The target is the HTH-type transcriptional repressor yvoA from Eubacteriales.

Target sequence: MEWKLDDSRPIWPQLKEQLIIAIVAGRFQMGGSFPTVRELAEDAGVNRNTMQRALSELEHDGFVITNRTAGRTVTTDEGLVARMKEQIAMQNIEKFIREMEAIGYGADDIVKMIQERGVEKK

Starting nanobody (VHH), numbered sequentially along the chain: QWQLVESGGGLVQAGGSLRLSCTASGFTLSDFYNGWYRQTAGNEREWVAFIYDGGITDYADSVKGRFTISRDNAKNTVYLQMNSLKPEDTAVYYCATEFPFISRIDSWGQGTPVTVSS

Predicted complex (target, then binder):
């Protein structure tokens, strides 16, 4: 994982969110094996308690499942993954719009600029 | 148009309590993560408390057990209850919003000063 952690804010929500992004992007096979707390904590350079809290919340939200004999596996709930992917996309769109408005672009300008970019890529 | 307005700061004796309020206008607080930060003169702002989806909270070690963050969605307001105040809690307190998944603080209030005298 390529972690991007900001120590000026609580760490465990960042770990959780970046793992969700990795799951919805397909970096982990749906229904497949998920890394252990120890492996993820070592990879991220964080203490195990912080990673354990992130994984507990990830499991609570249904993205990973703890099995008695097989450790953690990635969800097979395609609806959950699709809804989360859409939520992340909409958050990025909203932030982009706010940043553009902050430098003086209106909604109509933003839509036009996006459409013109799409035409150029054809 | 997006505004955060802090209130409730002031002068208080050590061991006392204050309740800070932060009211949003132009947007819905519960669409974001909400947090309180504080800043002393000559230092960077430091996070104090956050409230996330489902009412999950987190606190800096220095305030854990003394401060409580809460949110009233009907009033579009987040609160910081500060108990057992110490002179070290003297700072300007800012509320902030953060987009989920984007990892950046997006909006700040103007700040409300808190002075804790010994």
């Amino acid at each position: 994982m390529e972690w991007k952690l900001d120590d000026s804010r609580p760490i465990w929500p960042q770990l959780k969110e970046q793992l969700i992004i990795a799951i919805v992007a397909g970096r982990f096979q749906m229904g497949g094996s998920f890394p252990t707390v120890r492996e993820l904590a070592e990879d991220a350079g964080v203490n195990r308690n912080t990673m354990q809290r992130a994984l507990s919340e990830l499991e609570h939200d249904g993205f990973v499942i703890t099995n008695r004999t097989a450790g953690r596996t990635v969800t097979t709930d395609e609806g959950l993954v699709a809804r989360m992917k859409e939520q992340i996309a909409m958050q990025n769109i909203e932030k982009f719009i706010r940043e553009m408005e902050a430098i003086g672009y209106g909604a109509d300008d933003i839509v036009k600029m996006i459409q013109e970019r799409g035409v150029e890529k054809k | 148009q997006w505004q955060l307005v802090e209130s409730g700061g002031g002068l208080v004796q050590a061991g006392g309590s204050l309740r800070l309020s932060c009211t949003a206008s132009g947007f819905t607080l519960s669409d974001f993560y909400n947090g309180w930060y504080r800043q002393t003169a000559g230092n960077e702002r430091e996070w104090v408390a956050f409230i996330y989806d489902g009412g999950i909270t987190d606190y800096a070690d220095s305030v854990k057990g003394r401060f409580t963050i809460s949110r009233d969605n009907a009033k579009n307001t987040v609160y910081l209850q500060m108990n057992s105040l110490k002179p070290e809690d003297t700072a300007v307190y800012y509320c902030a919003t953060e987009f989920p998944f984007i990892s950046r603080i997006d909006s700040w209030g103007q700040g409300t000063p808190v002075t804790v005298s010994s």

All structures here are computer models, and every effect on binding is predicted from them rather than measured.

## Round 1: F32M and Y52N

With F32M and Y52N, the nanobody is predicted to bind more tightly than the starting design. Binder position 32, in CDR1, has no stable target contact before or after. In CDR2, Y52 lies against target W12 and P13, while the smaller N52 only grazes W12. Binder F50 takes over those contacts, and binder I102 loses target Q91. Making room for F50 may be what helps, but neither change is tested alone. Both carry forward.

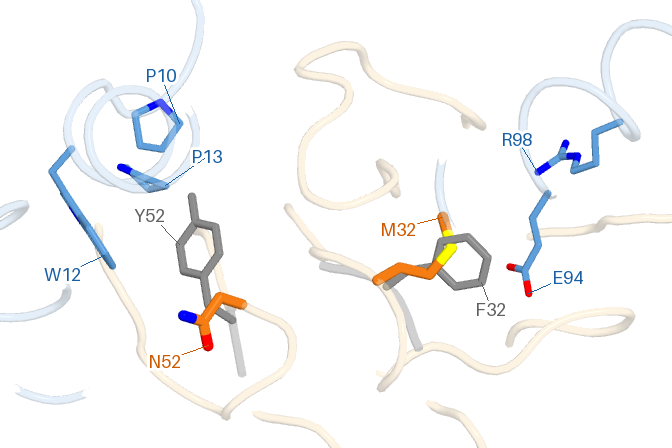
Y52N and F32M, with old side chains gray, new ones orange, and target P10, W12, P13, E94 and R98 blue. Only one of the repeated predictions is pictured each time, with dashes for its possible hydrogen bonds; the discussion ignores those that don't recur across predictions.

## Round 2: I102G

In the presence of I102G, modelled binding appears greatly enhanced. This CDR3 isoleucine rests against target K95, whereas glycine only brushes target E17. Added contact cannot explain the gain, so I suspect the side chain crowds the interface, or that glycine permits a more favorable loop shape. G102 is kept.

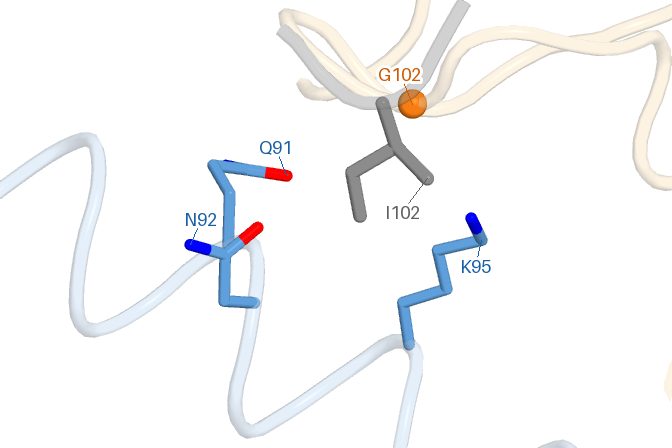
I102G with target Q91, N92 and K95.

## Round 3: G102K and R104K

G102K with R104K likely makes a far poorer binder than the best design so far. In CDR3, K102 hydrogen-bonds to target N92 but puts bulk and positive charge against target K95. Binder K104 gives up the arginine's salt bridge to target E99 and just skims target R9. Either change could be responsible, and both are dropped.

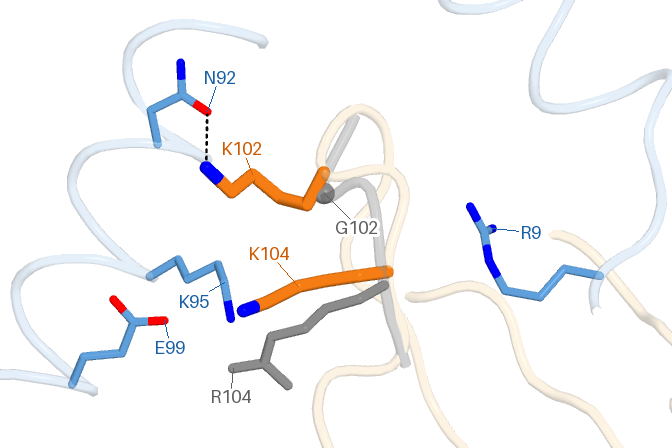
G102K and R104K with target R9, N92, K95 and E99.

## Round 4: D31N and F101Y

As for D31N plus F101Y, the prediction is looser binding. Binder position 31, in CDR1, hardly reaches target Q91 either way. In CDR3, Y101 keeps the phenylalanine's backbone hydrogen bond to target E17 and its packing against E17, I20, I21, M84 and I88. The contacts don't explain the loss, though a hydroxyl may be unwelcome in such a hydrophobic patch. Neither change stays.

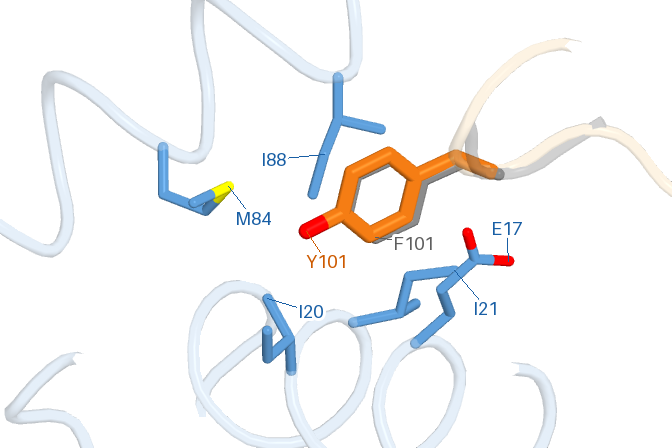
F101Y with target E17, I20, I21, M84 and I88.

## Round 5: S103W

With S103W present, computed binding appears diminished. This CDR3 position hydrogen-bonds to target R9 through the backbone, and tryptophan keeps that bond while adding contact with target Q18 and I21. However, binder F99 loses target E94, suggesting that fitting the large ring disturbs the loop. The change is discarded.

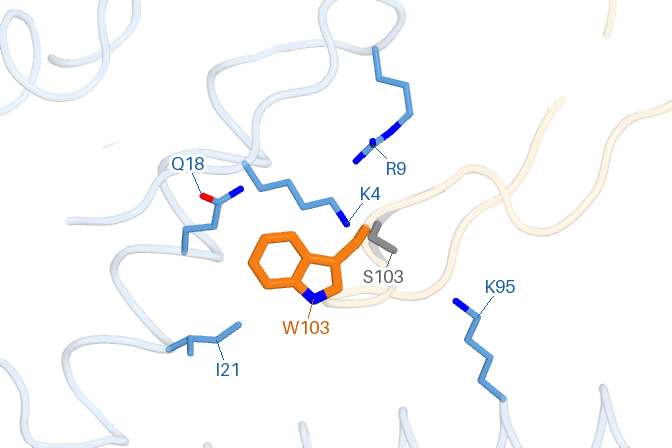
S103W with target R9, Q18 and I21.

## Round 6: F99L and G102R

F99L and G102R in CDR3 are expected to give a much poorer binder. F99 lies across target E94, K95 and R98, whose long side chains offer a ring some nonpolar surface, while leucine only grazes target Q91 and K95. Binder R102 again puts a large cation against target K95. Both changes are plausible causes, and neither is kept.

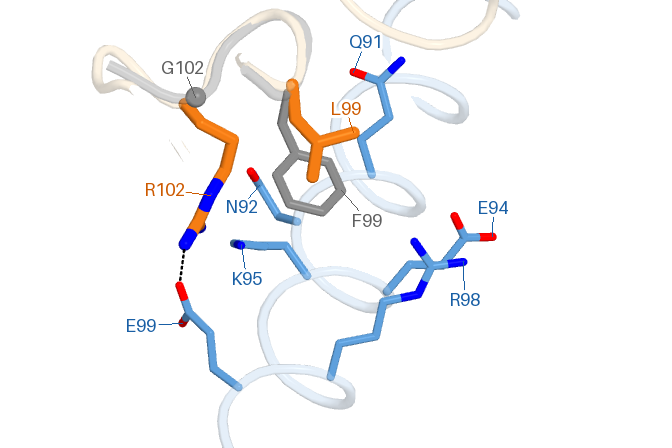
F99L and G102R with target Q91, E94, K95 and R98.

## Round 7: F50H and D106G

Given F50H and D106G, the nanobody is predicted to bind far more loosely. Beforehand, F50 in CDR2 covers target P10, W12 and P13, and D106 in CDR3 forms a salt bridge with target R98. The variant cannot be placed reliably on the target, so there are no new contacts to interpret. Both changes are set aside.

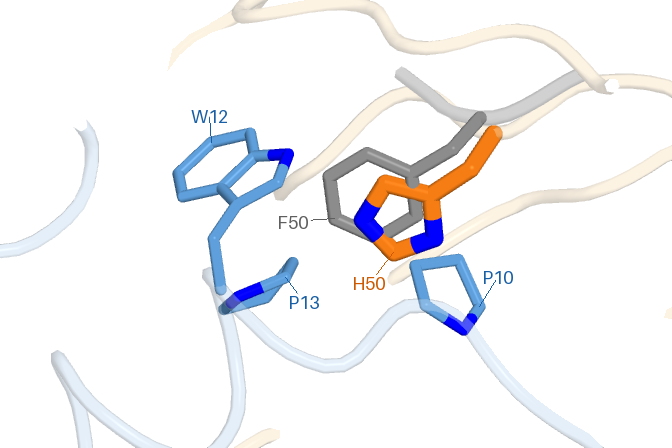
F50H with target P10, W12 and P13.

## Round 8: F99N

In the presence of F99N, modelled binding appears sharply diminished. Asparagine sits against target Q91 and abandons the ring's contacts with E94, K95 and R98. The hydrogen bonds from binder F101 to target E17 and from binder S107 to target R98 also disappear, so the disturbance seems to spread along CDR3. F99 stays.

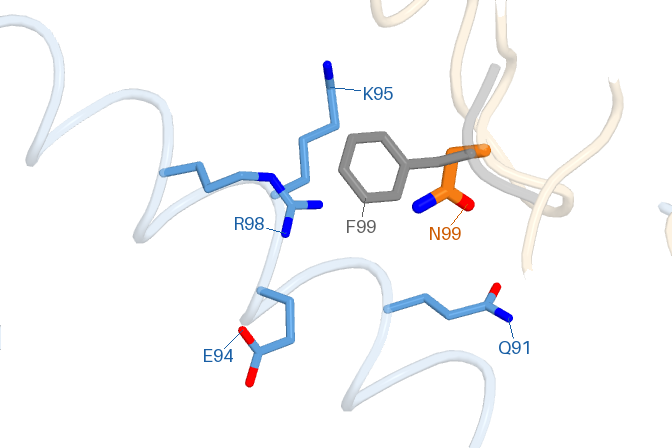
F99N with target Q91, E94, K95 and R98.

## Round 9: S103G and R104S

S103G with R104S likely makes a better binder than the best design so far. G103 preserves the backbone hydrogen bond to target R9. Binder S104 loses the salt bridge to target E99 and only brushes R9, while binder E98 ends up near the like-charged target E17. These contacts don't account for the gain, though smaller side chains may let CDR3 settle more easily. Both changes carry forward.

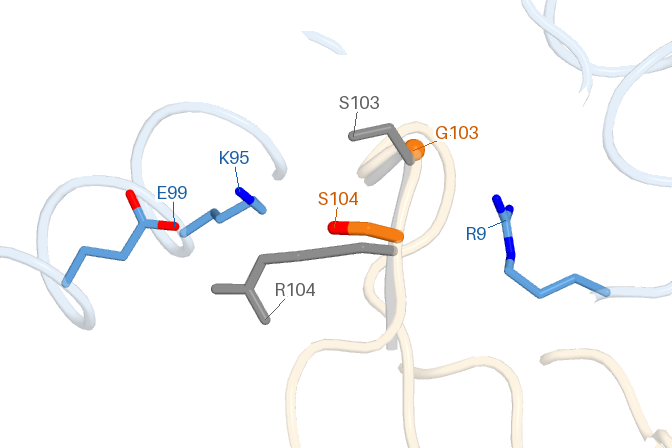
S103G and R104S with target R9, K95 and E99.

## Round 10: G102I and G103S

With the reversions G102I and G103S, predicted binding is much looser. Binder I102 presses on target N92 and K95, where glycine scarcely reaches K95. Binder S103 now only grazes target R9 and Q18, without the backbone hydrogen bond. Restored bulk may displace the loop, and both glycines are retained.

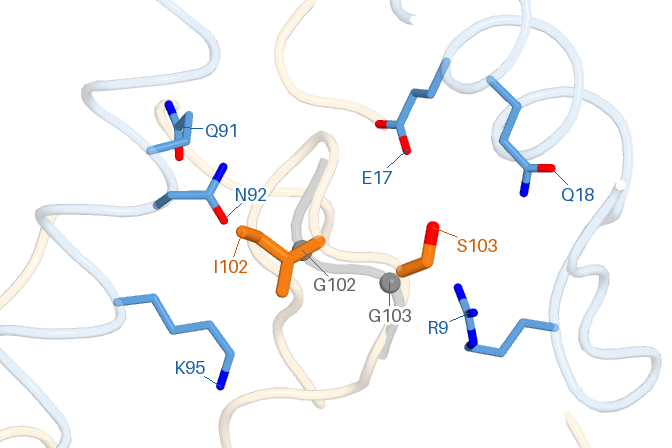
G102I and G103S with target R9, Q18, N92 and K95.

## Round 11: F101R

With F101R present, computed binding appears greatly diminished. Arginine still touches target E17, I21 and I88, but loses I20, M84 and the backbone hydrogen bond to E17. Binder F99 also comes off target R98. A charged group probably suits this largely nonpolar patch poorly, even with a glutamate nearby. F101 stays.

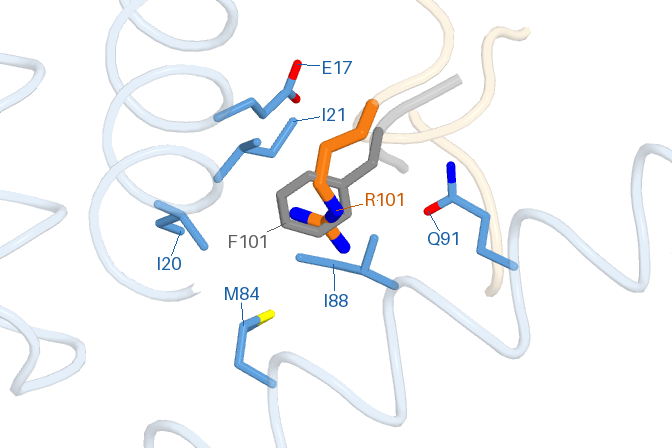
F101R with target E17, I20, I21, M84 and I88.

## Round 12: S104E

S104E is expected to leave the binder on par with the best design so far. Where serine just skims target R9, glutamate lies against target K95 and forms a salt bridge with it. It also approaches the negative target E99, which may cancel the benefit. The change is not adopted.

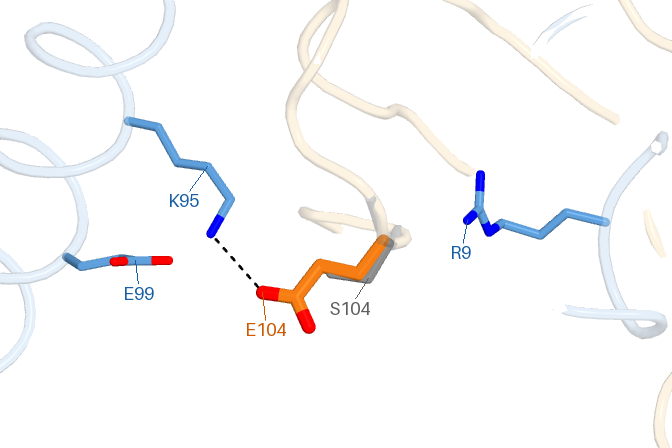
S104E with target R9, K95 and E99.

## Round 13: D106T

As for D106T, the nanobody is predicted to bind about as tightly as before. The aspartate's packing and salt bridge with target R98 vanish, and threonine finds no lasting partner. Binder E98 also no longer sits near target E17, so either the bridge is worth little or reduced repulsion offsets its loss. D106 remains.

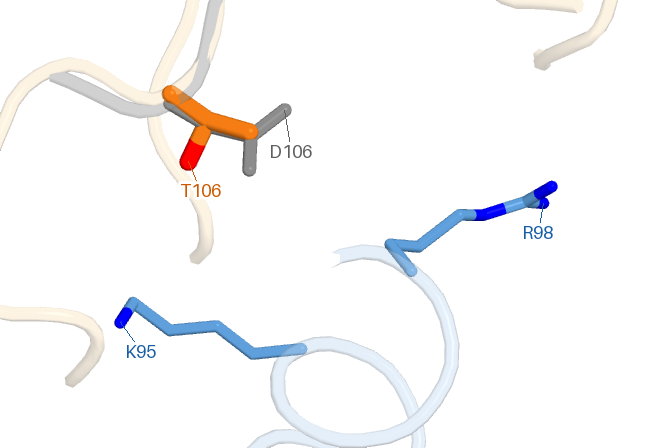
D106T with target K95 and R98.

## Round 14: D31M and D58Y

In the presence of D31M and D58Y, modelled binding appears much weaker. Binder position 31 still only grazes target Q91. In CDR2, D58 hydrogen-bonds to target W12 and pairs with the positive target R53. Tyrosine loses both bonds, though it still leans on W12 and hydrogen-bonds to target E57. Binder I56 and T57 also lose hold of W12 and R53, respectively. That points to D58Y without isolating it, and both changes are dropped.

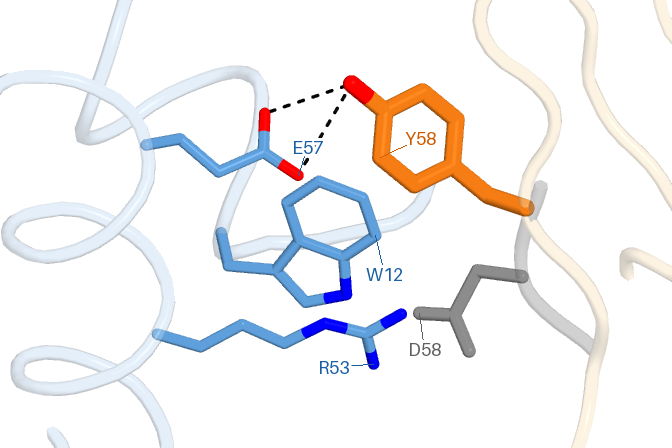
D58Y with target W12, R53 and E57.

## Round 15: D58L and D106Y

D58L with D106Y likely gives a far poorer binder. L58 touches target P10 and W12 but cannot replace the aspartate's polar bonds. Binder Y106 trades the salt bridge with target R98 for contact with target K95 and E99. Binder F50 and F99 also lose target W12 and R98, respectively. Since position 106 tolerates threonine, I lean toward D58L as the cause, though the bulky tyrosine could contribute. Neither is kept.

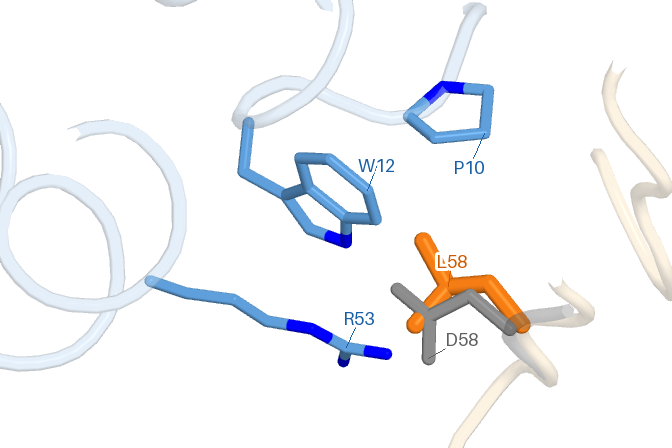
D58L with target P10, W12 and R53.

## Round 16: F99T

With F99T, predicted binding is about the same as for the best design so far. Threonine replaces the ring's packing on target E94, K95 and R98 with a hydrogen bond to R98. Binder S107 loses its own bond to R98, while binder D106 gains a salt bridge to K95. Unlike leucine and asparagine, threonine stays engaged with R98, which may be why it is tolerated. The design keeps F99.

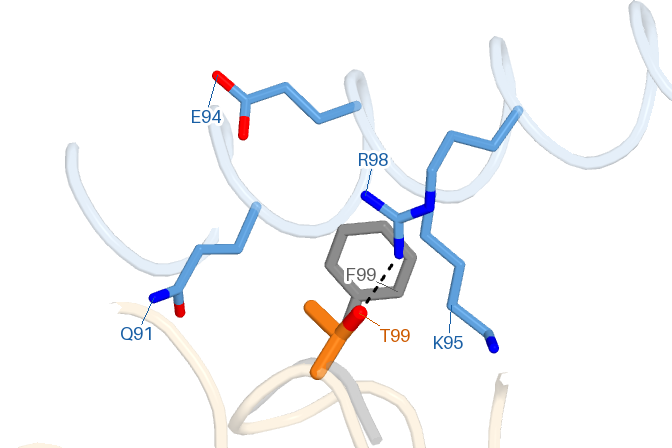
F99T with target Q91, E94, K95 and R98.

## Round 17: G102I

With G102I alone, computed binding appears strongly diminished. Isoleucine again pushes against target N92 and K95, where glycine makes almost no contact, and a new salt bridge from binder D106 to K95 does not compensate. This change is therefore enough for a large loss even without G103S. G102 stays.

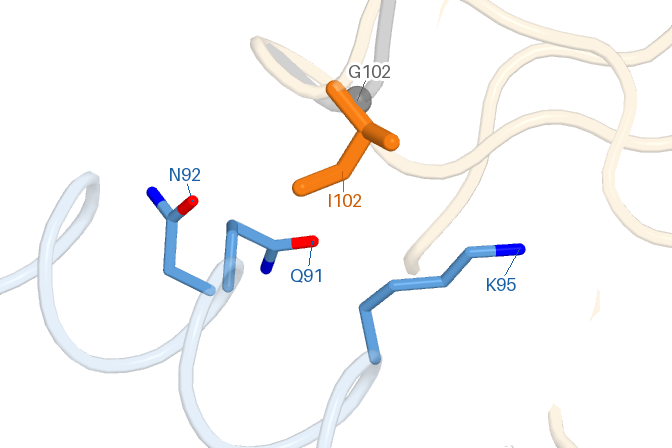
G102I with target Q91, N92 and K95.

## Round 18: G102R

G102R on its own is expected to make a much poorer binder. Arginine lies against the like-charged target K95, and binder F99 loses its packing on target E94, K95 and R98. Repulsion may contribute, but uncharged isoleucine also fares badly, so bulk or lost backbone freedom is the more general explanation. The change is rejected.

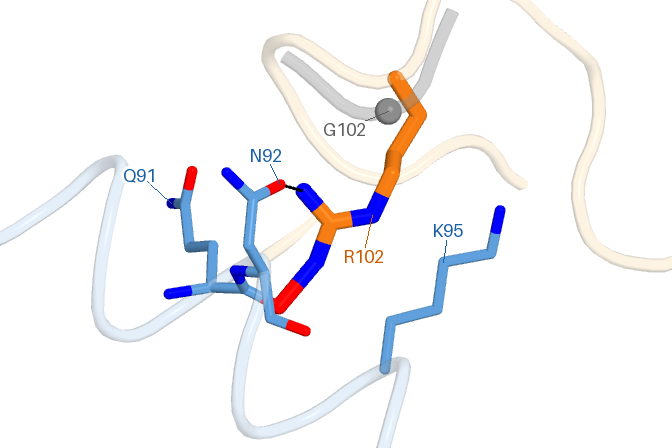
G102R with target Q91, N92 and K95.

## Round 19: Y33N

Given Y33N, the nanobody is predicted to bind more loosely. In CDR1, Y33 both hydrogen-bonds to target E17 and rests against it. Asparagine keeps only the hydrogen bond, suggesting that the ring's packing matters too. Y33 is retained.

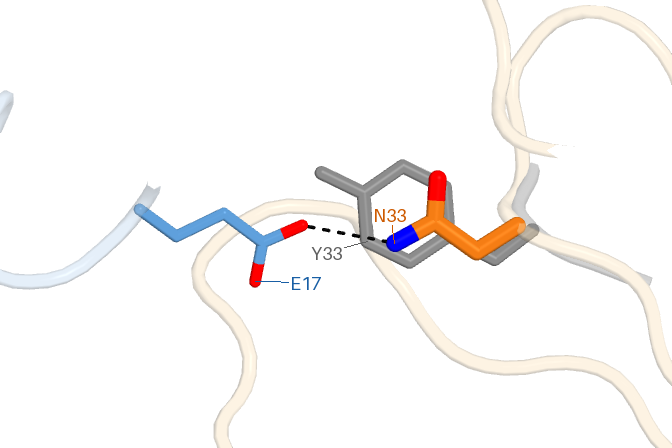
Y33N with target E17.

## The resulting design and what the target wants

The best design overall comes from round 9. It carries F32M, Y52N, I102G, S103G and R104S, has a confidently modelled interface, and is predicted to bind far better than the starting nanobody.

Final sequence: QWQLVESGGGLVQAGGSLRLSCTASGFTLSDMYNGWYRQTAGNEREWVAFINDGGITDYADSVKGRFTISRDNAKNTVYLQMNSLKPEDTAVYYCATEFPFGGSIDSWGQGTPVTVSS

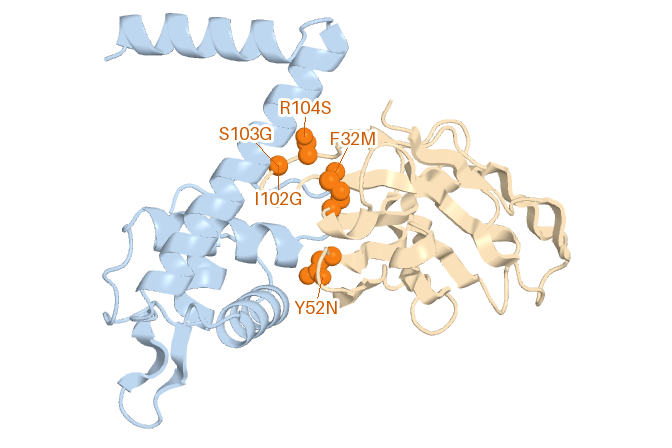
The whole final complex, with the target pale blue, the binder pale orange and side chains that differ from the start as orange spheres.

In CDR3, the predictions favor a hydrophobic anchor followed by very small residues. Binder F101 covers target I20, I21, M84 and I88, and designs with arginine or tyrosine there fare worse. Glycine at 102 is the clearest preference. G103, whose backbone bond to target R9 needs no side chain, helps in combination with S104. Binder position 99 seems to need contact with target R98, through either phenylalanine or threonine.

Outside CDR3, the predictions favor the binder's Y33 ring against target E17. They also appear to favor aromatic F50 over target P10, W12 and P13, and acidic D58 engaging target W12 and R53, although that evidence comes from paired changes.

The things to avoid are large side chains at binder position 102, tryptophan at 103, positive charge at 101, asparagine at 33 or 99, and probably any loss of the carboxylate at 58. Salt bridges from 104 or 106 are a lower priority, since gaining or losing one can leave predicted binding about where it is.